Mutating a nanobody against a TlpA family protein disulfide reductase

The target was a TlpA family protein disulfide reductase from Sphingobacterium.

Target sequence: MNKDVFKMEIKNSTDYPIIHFWGAWHDPCIAQHPELQHIVNKYKDNGKFKFVGRAVNDKFATWKQYLEKHVYTYENYICENRDYPNLRIELGIYSFPRYVIVNTKKNKVVRSNFQIDQLRDILNTL

Starting nanobody, numbered sequentially along the chain: QVQLVESGGGLVQAGGSLRLSCAASGSISGYFMMGWYRQAPGKQRELVAAIVGDDYIEYADSVKGRFTLSRDNAKNTVYLQMNSLKPEDTAVYYCNVFGERDYWGQGTQVTVSS

Structure prediction before any mutation:
């Protein structure tokens, strides 16, 4: 696992950061932001969780325009390319959209292969 | 849907060279990543080299200076030039194109004898 990449992506982290890997170029990813926002609202007072969006393979201007038009309350970042080839193997990212839940105290992935409709049930066990 | 056709693998003596090719059935210019991963028996699949975005190329530390990744967009083909091969380079090499999902080749065996 690339420790430096995890540090950068979870630097404002809680016990369990939830990372949404997406791209503005991919309609199924875009379609999930409203449901993710609903989940974020449900868990916003639970200090164990922090929701972070990571856009990959986006042009900066396209990503910025999307987020200016669609205001979400979770943090969003654009992914830097240089570490991603190794990171995706370590995190089990083989398709988009993709969610990854990290345990920051154990510095390990808890879950990485699930659909958004499973996310609430997973969070309720943590 | 992208189909990937790999060629160039085989048996080579240590210190030798091989050139792997991966021809895609469609345009590769719009995909996020393309390149090569490898897997030796009993080991996890690992990055060898990948083009990320338009022109950034990442190499595994173990191959830097020996392997060169390149792309010909007109032919929809990715090449891996492997020089100064070592027995530890022995693995199945997989071509990968990654956009909305992974597309993998079937893999080609590279065997480096001492």
């Amino acid at each position: 696992m690339n420790k430096d990449v995890f540090k950068m992506e979870i630097k404002n982290s809680t016990d369990y950061p939830i990372i949404h890997f997406w791209g503005a170029w991919h309609d199924p990813c875009i379609a999930q932001h409203p449901e993710l926002q609903h989940i974020v609202n449900k868990y916003k007072d639970n200090g164990k969780f922090k929701f972070v969006g990571r856009a990959v393979n986006d042009k900066f201007a396209t990503w910025k325009q999307y987020l200016e038009k669609h205001v979400y309350t979770y943090e969003n970042y654009i992914c830097e390319n240089r570490d991603y080839p190794n990171l995706r193997i370590e995190l089990g990212i083989y398709s988009f959209p993709r969610y990854v839940i990290v345990n920051t105290k154990k510095n390990k992935v808890v879950r990485s292969n699930f659909q958004i409709d499973q996310l609430r049930d997973i969070l309720n066990t943590l | 849907q992208v189909q990937l056709v790999e060629s160039g693998g085989g048996l080579v003596q240590a210190g030798g060279s091989l050139r792997l090719s991966c021809a895609a059935s469609g345009s590769i210019s719009g995909y996020f990543m393309m390149g090569w991963y490898r897997q030796a028996p009993g080991k996890q699949r690992e990055l060898v080299a990948a083009i990320v975005g338009d022109d950034y190329i990442e190499y595994a530390d173990s191959v830097k200076g020996r392997f060169t990744l390149s792309r010909d967009n007109a032919k929809n083909t990715v090449y891996l030039q492997m020089n100064s091969l070592k027995p530890e380079d022995t693995a199945v090499y997989y071509c990968n194109v990654f956009g909305e999902r992974d597309y993998w080749g079937q893999g080609t065996q590279v065997t480096v004898s001492s």

All structures and outcomes here were computed, with each design judged at its predicted interface, and none was measured.

Trial 1 made the mutation N96A in the binder's CDR3, and it ranked worse than the starting design, which served as the reference. Alanine removed an amide able to form hydrogen bonds. Neither design could be placed reliably on the target, however, so no particular contact could be blamed.

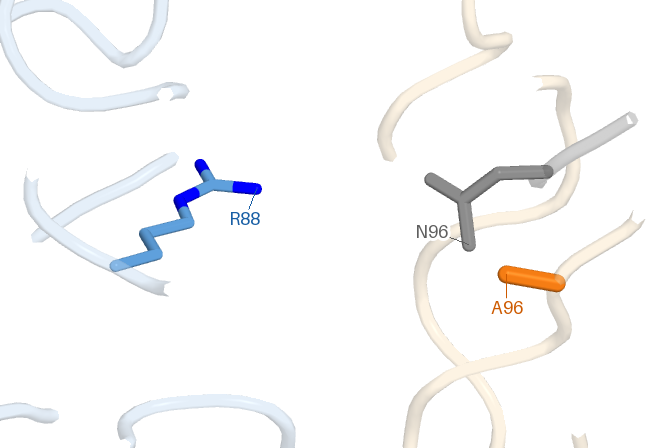
Binder mutation N96A near target R88, with the old side chain in gray, the new one in orange and the target in blue. These views use one predicted model apiece and draw its polar contacts as dashes; some don't hold up in repeat predictions, and the text doesn't count them.

In trial 2, E100Q in CDR3 was computed to be unfavorable. Glutamine kept the shape of glutamate while removing its negative charge. The charge may have been useful, but the binding position was uncertain both before and after.

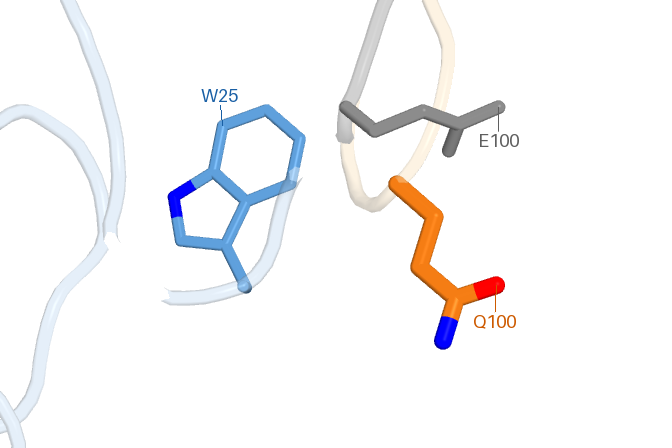
E100Q near target W25, with the old binder laid onto the new pose.

Trial 3 combined Y56D+D102W, and the predicted effect was negative. CDR2 exchanged an aromatic ring for an acid, and CDR3 an acid for a large ring. With no trustworthy model of the complex, the two effects could not be separated.

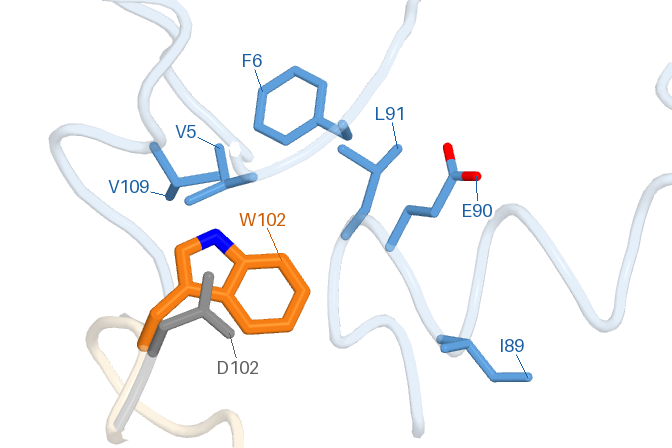
D102W with target V5, F6, I89, E90, L91 and V109, the old binder laid onto the new pose.

The pair F32Y+G99D, in trial 4, ranked worse than the reference. It added a hydroxyl to a CDR1 ring and put a charged side chain in place of a flexible CDR3 glycine. The placement remained too doubtful for contacts to explain the result.

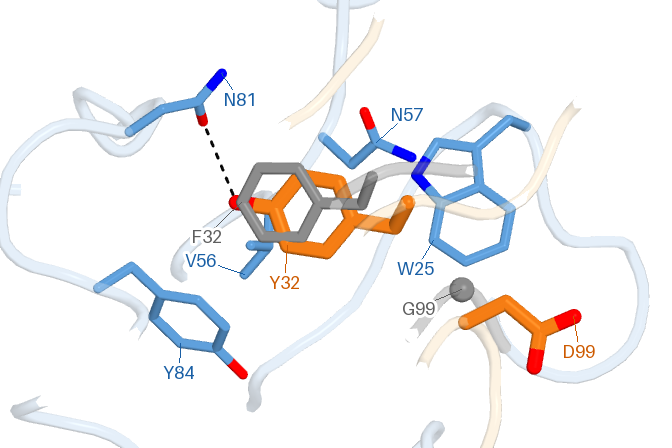
F32Y+G99D with target W25, V56, N57, N81 and Y84.

M33Q in CDR1, the mutation of trial 5, left the ranking about the same. A polar side chain replaced a hydrophobic one of similar length. A tie between two designs without a settled pose said little about what the position needed, and the mutation was not kept.

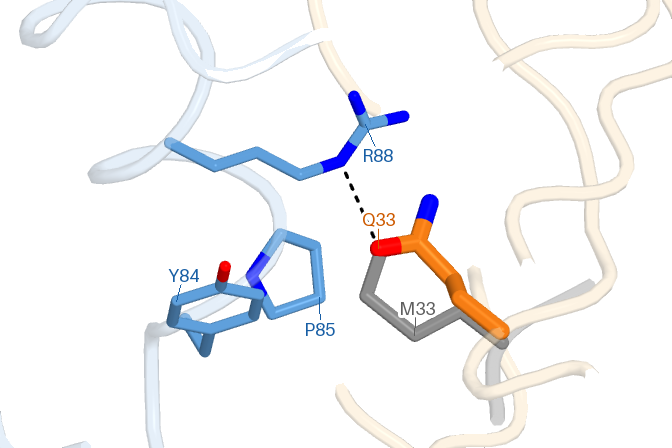
M33Q with target Y84, P85 and R88.

Trial 6 introduced Y31E+G53F, which was predicted to be tolerated, with no real change in rank. CDR1 traded a ring for an acid and CDR2 gained a ring, yet no dependable binding mode emerged. The starting design stayed the reference.

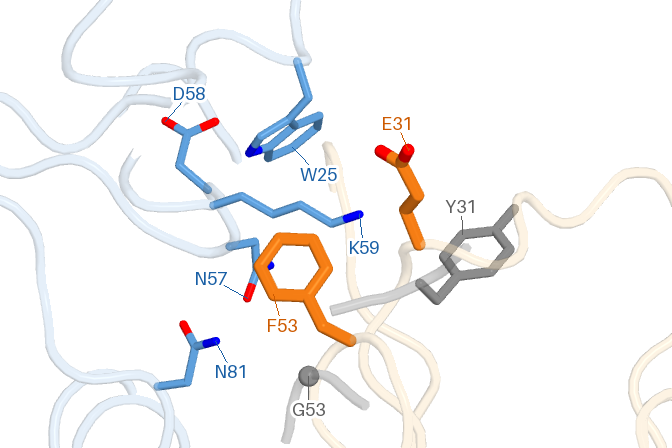
Y31E+G53F with target W25, N57, D58, K59 and N81.

With D102G in trial 7, the modelled interaction got weaker. Glycine removed a charged side chain from CDR3 and allowed the backbone more freedom. Either could have mattered, and the uncertain poses did not say which.

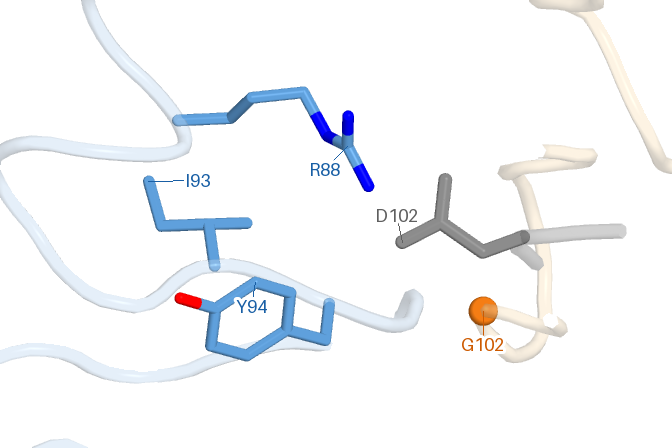
D102G with target R88, I93 and Y94.

Trial 8 tested F32D, which was predicted to be damaging. A hydrophobic CDR1 ring became a small acid, a group that is costly to bury. That was a possible cause, although there were still no reliable contacts to check it against.

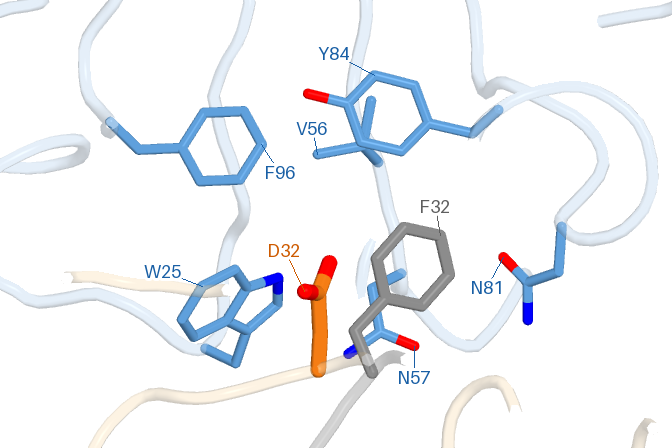
F32D with target W25, V56, N57, N81, Y84 and F96.

In trial 9, E58Y in CDR2 ranked far better. Where the glutamate design had lacked a credible pose, the new tyrosine lay against P85 in a helical stretch of the target. Aromatic rings stack well on proline, and this nonpolar surface probably suited a ring much more than a carboxylate. The E58Y design became the reference.

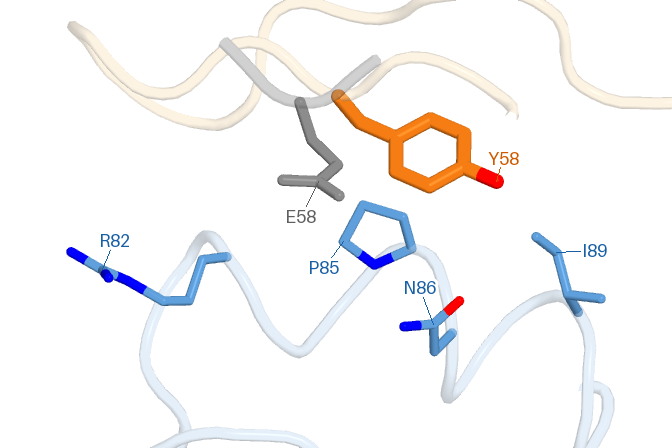
E58Y with target R82, P85, N86 and I89.

Trial 10 added F32Y+F98Y, and the modelled interaction got much weaker. In the reference, binder F32 rested against target V56, N57 and Y84, while binder F98 in CDR3 met target Y84, Y94 and F96. With two tyrosines, the binder could no longer be placed with confidence. These largely nonpolar sites may have lacked room or a partner for a hydroxyl, though either mutation could have been responsible.

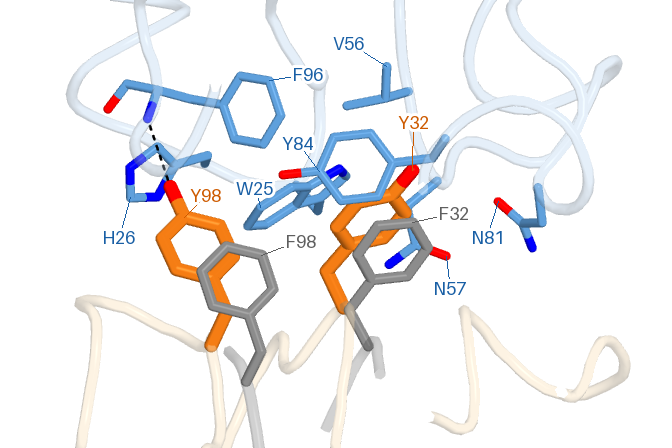
F32Y+F98Y with target W25, H26, V56, N57, N81, Y84 and F96.

Y58G, in trial 11, was computed to be unfavorable. The tyrosine's contact with target P85 disappeared, and glycine made no lasting contact of its own. Binder M33 and L47 now touched P85, and binder Y37 reached target I89, but these gains apparently did not make up for the ring. This suggested that tyrosine contributed more than the mere removal of glutamate, and Y58 was retained.

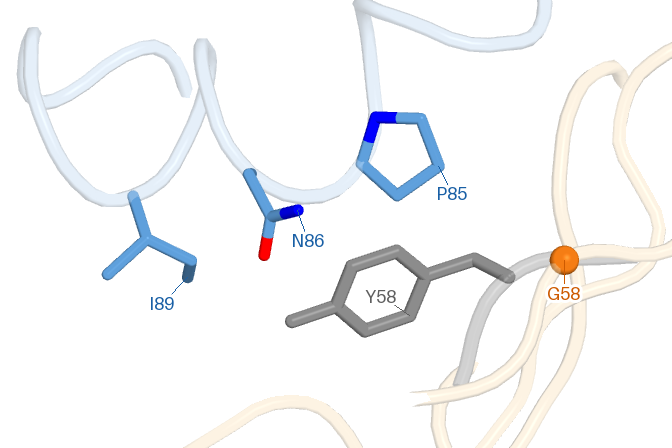
Y58G with target P85, N86 and I89.

Trial 12 made G99H+D102N in CDR3, and the predicted effect was positive. Binder G99 had made no consistent contact, and the histidine only grazed target W25 and N57. Binder D102 had formed a salt bridge with target R88, whereas the asparagine hydrogen-bonded to both R88 and the backbone of target Y94. An amide can donate as well as accept hydrogen bonds, which may have helped it connect the two.

Elsewhere, binder N96 gained a hydrogen bond to R88, and the framework residues Y37 and L47 met target Y94 and P85, respectively, while binder F98 lost contact with Y94. Neither mutation was tried alone, so the credit belonged to the pair, which joined E58Y in the new reference.

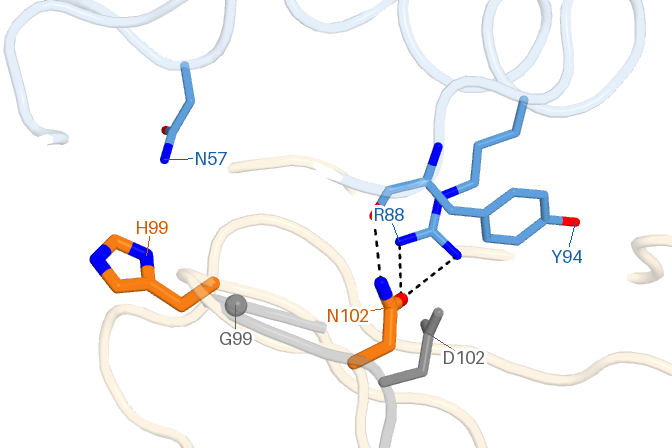
G99H+D102N with target N57, R88 and Y94.

In trial 13, E100R+N102D ranked far worse. Binder E100 had lain against W25 and H26 in a target loop, and binder N102 had held its hydrogen bonds to target R88 and Y94. The variant had no reliable pose. Aspartate at 102 had been compatible with a defined pose before, which cast suspicion on the charge reversal at 100 without proving it the cause.

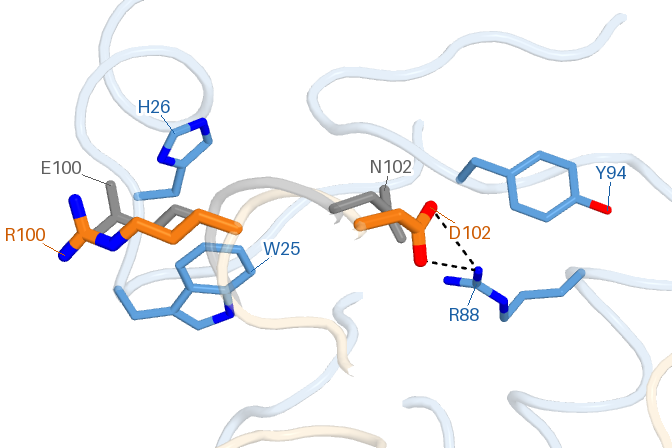
E100R+N102D with target W25, H26, R88 and Y94.

M33R, in trial 14, was predicted to be severely damaging. The binder's methionine had fitted against target Y84 and R88, and with arginine the placement became uncertain. A positive charge beside R88 would probably be repelled, and would also be costly to shield from water.

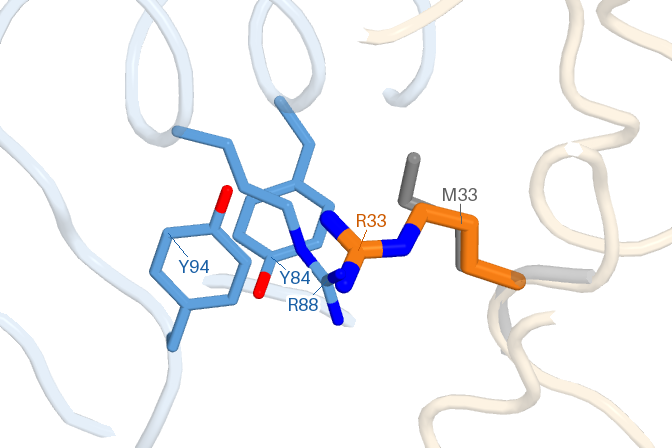
M33R with target Y84, R88 and Y94, the variant laid onto the earlier design's pose.

Trial 15 made V52S in CDR2, and the predicted effect was strongly negative. The valine had sat against N81 and P85 on the target's helical surface, while the serine variant gave no convincing complex. A smaller, polar side chain likely left that patch poorly covered.

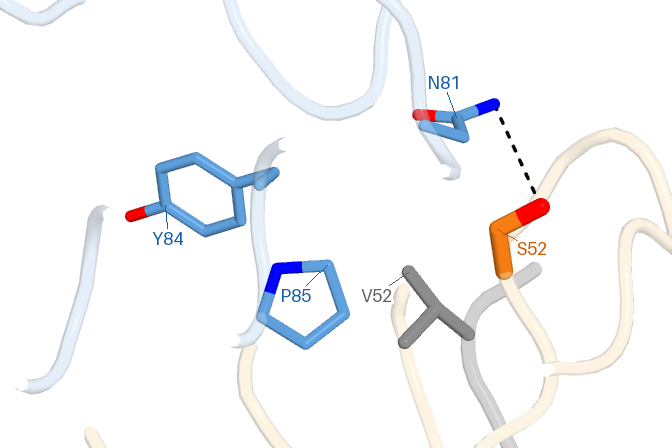
V52S with target N81, Y84 and P85.

With E100K in trial 16, the modelled interaction became far weaker. The glutamate's contacts with target W25 and H26 were lost as the binder took a different pose, in which the lysine merely brushed target V71. Glutamine, lysine and arginine, the last in a pair, had now all fared worse than glutamate. This suggested a preference for negative charge, although no salt bridge was seen that would explain it.

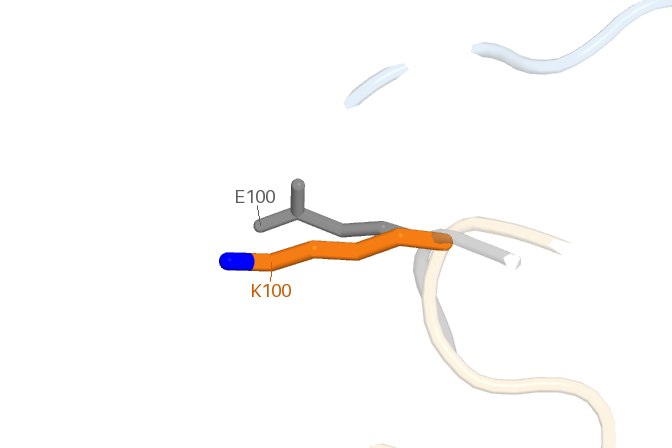
E100K with the old binder laid onto the new pose and no target residue close enough to draw.

Trial 17 combined M33Y+F98L, which was computed to be highly unfavorable. Tyrosine at 33 kept the methionine's partners, target Y84 and R88. Leucine at 98 still touched Y84 but exchanged target F96 for Y94. Binder Y37, L47 and Y58 lost their contacts with target Y94, P85 and I89, respectively.

There were gains too: binder V52 reached target Y84, binder D54 formed a salt bridge with target K59, and the backbones of binder E100 and target F96 shared a hydrogen bond. The lost nonpolar contacts may have outweighed these, but the cost could not be divided between the added hydroxyl-bearing ring at 33 and the missing ring at 98.

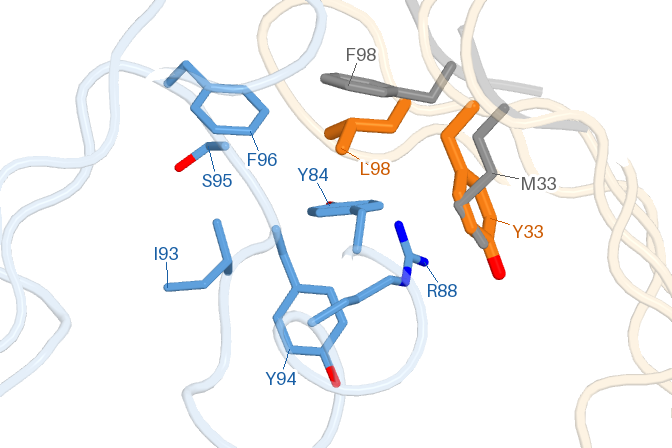
M33Y+F98L with target Y84, R88, I93, Y94, S95 and F96.

In trial 18, M33F ranked better than the reference. Phenylalanine lay against target Y84 and R88, as methionine had. Binder V52 gained contact with Y84, and binder F98 left Y84 and picked up target S95. A flat, nonpolar ring can pair with both a tyrosine ring and the face of an arginine, which plausibly improved the fit without adding a charge or a hydroxyl. The mutation was kept.

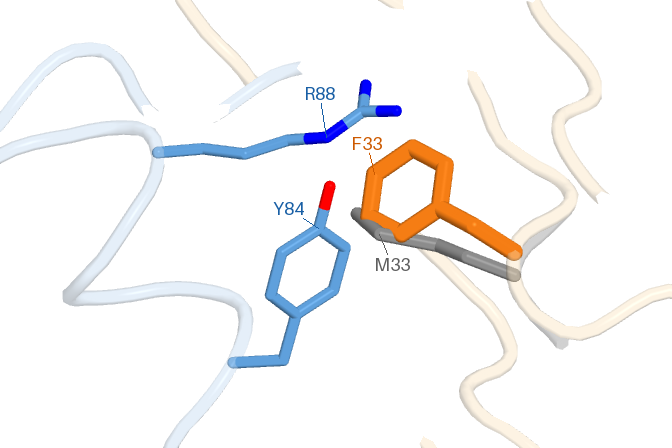
M33F with target Y84 and R88.

The best design overall carried M33F+E58Y+G99H+D102N. It ranked far better than the start, and its interface was predicted with confidence.

Final sequence: QVQLVESGGGLVQAGGSLRLSCAASGSISGYFFMGWYRQAPGKQRELVAAIVGDDYIYYADSVKGRFTLSRDNAKNTVYLQMNSLKPEDTAVYYCNVFHERNYWGQGTQVTVSS

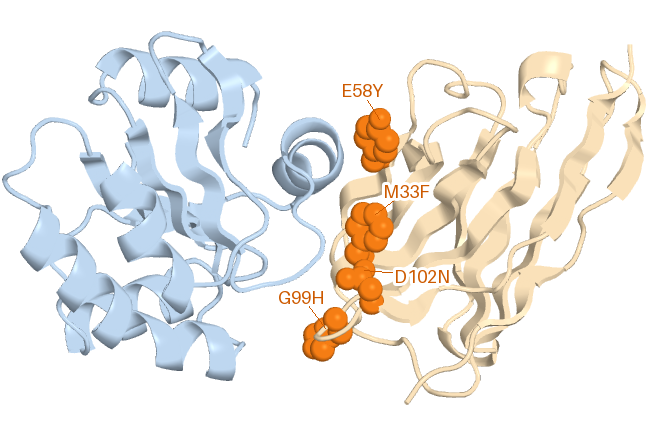
The whole final complex, with the target in pale blue, the binder in pale orange and the side chains that differ from the start as orange spheres.

For this target, the predictions favored aromatic and hydrophobic side chains over the helical surface from N81 to I89. The clearest cases were binder Y58 against target P85 and I89, binder F33 against target Y84 and R88, and binder V52 against target N81, Y84 and P85. Binder L47 and Y56 extended that cover, and binder D55 hydrogen-bonded to target N81, though none of these three was tested alone.

Around target R88, the favored design placed neutral hydrogen-bonding groups: binder Y37, N96 and N102, the last also reaching the backbone of target Y94. On the target's loops, the predictions favored keeping binder F32 against V56 and N57, binder F98 against S95 and F96, and binder E100 beside W25. Framework W104 joined Y37 against target Y94. Binder H99 came in only as part of a pair and had no clear contact in the final model.

The predictions argued against positive charge at binder positions 33 and 100, serine at 52, glutamate or glycine at 58, and aspartate at 32. Tyrosine at 32 or 33 and replacements of F98 also fared poorly, but only in pairs, so the evidence against each was less certain.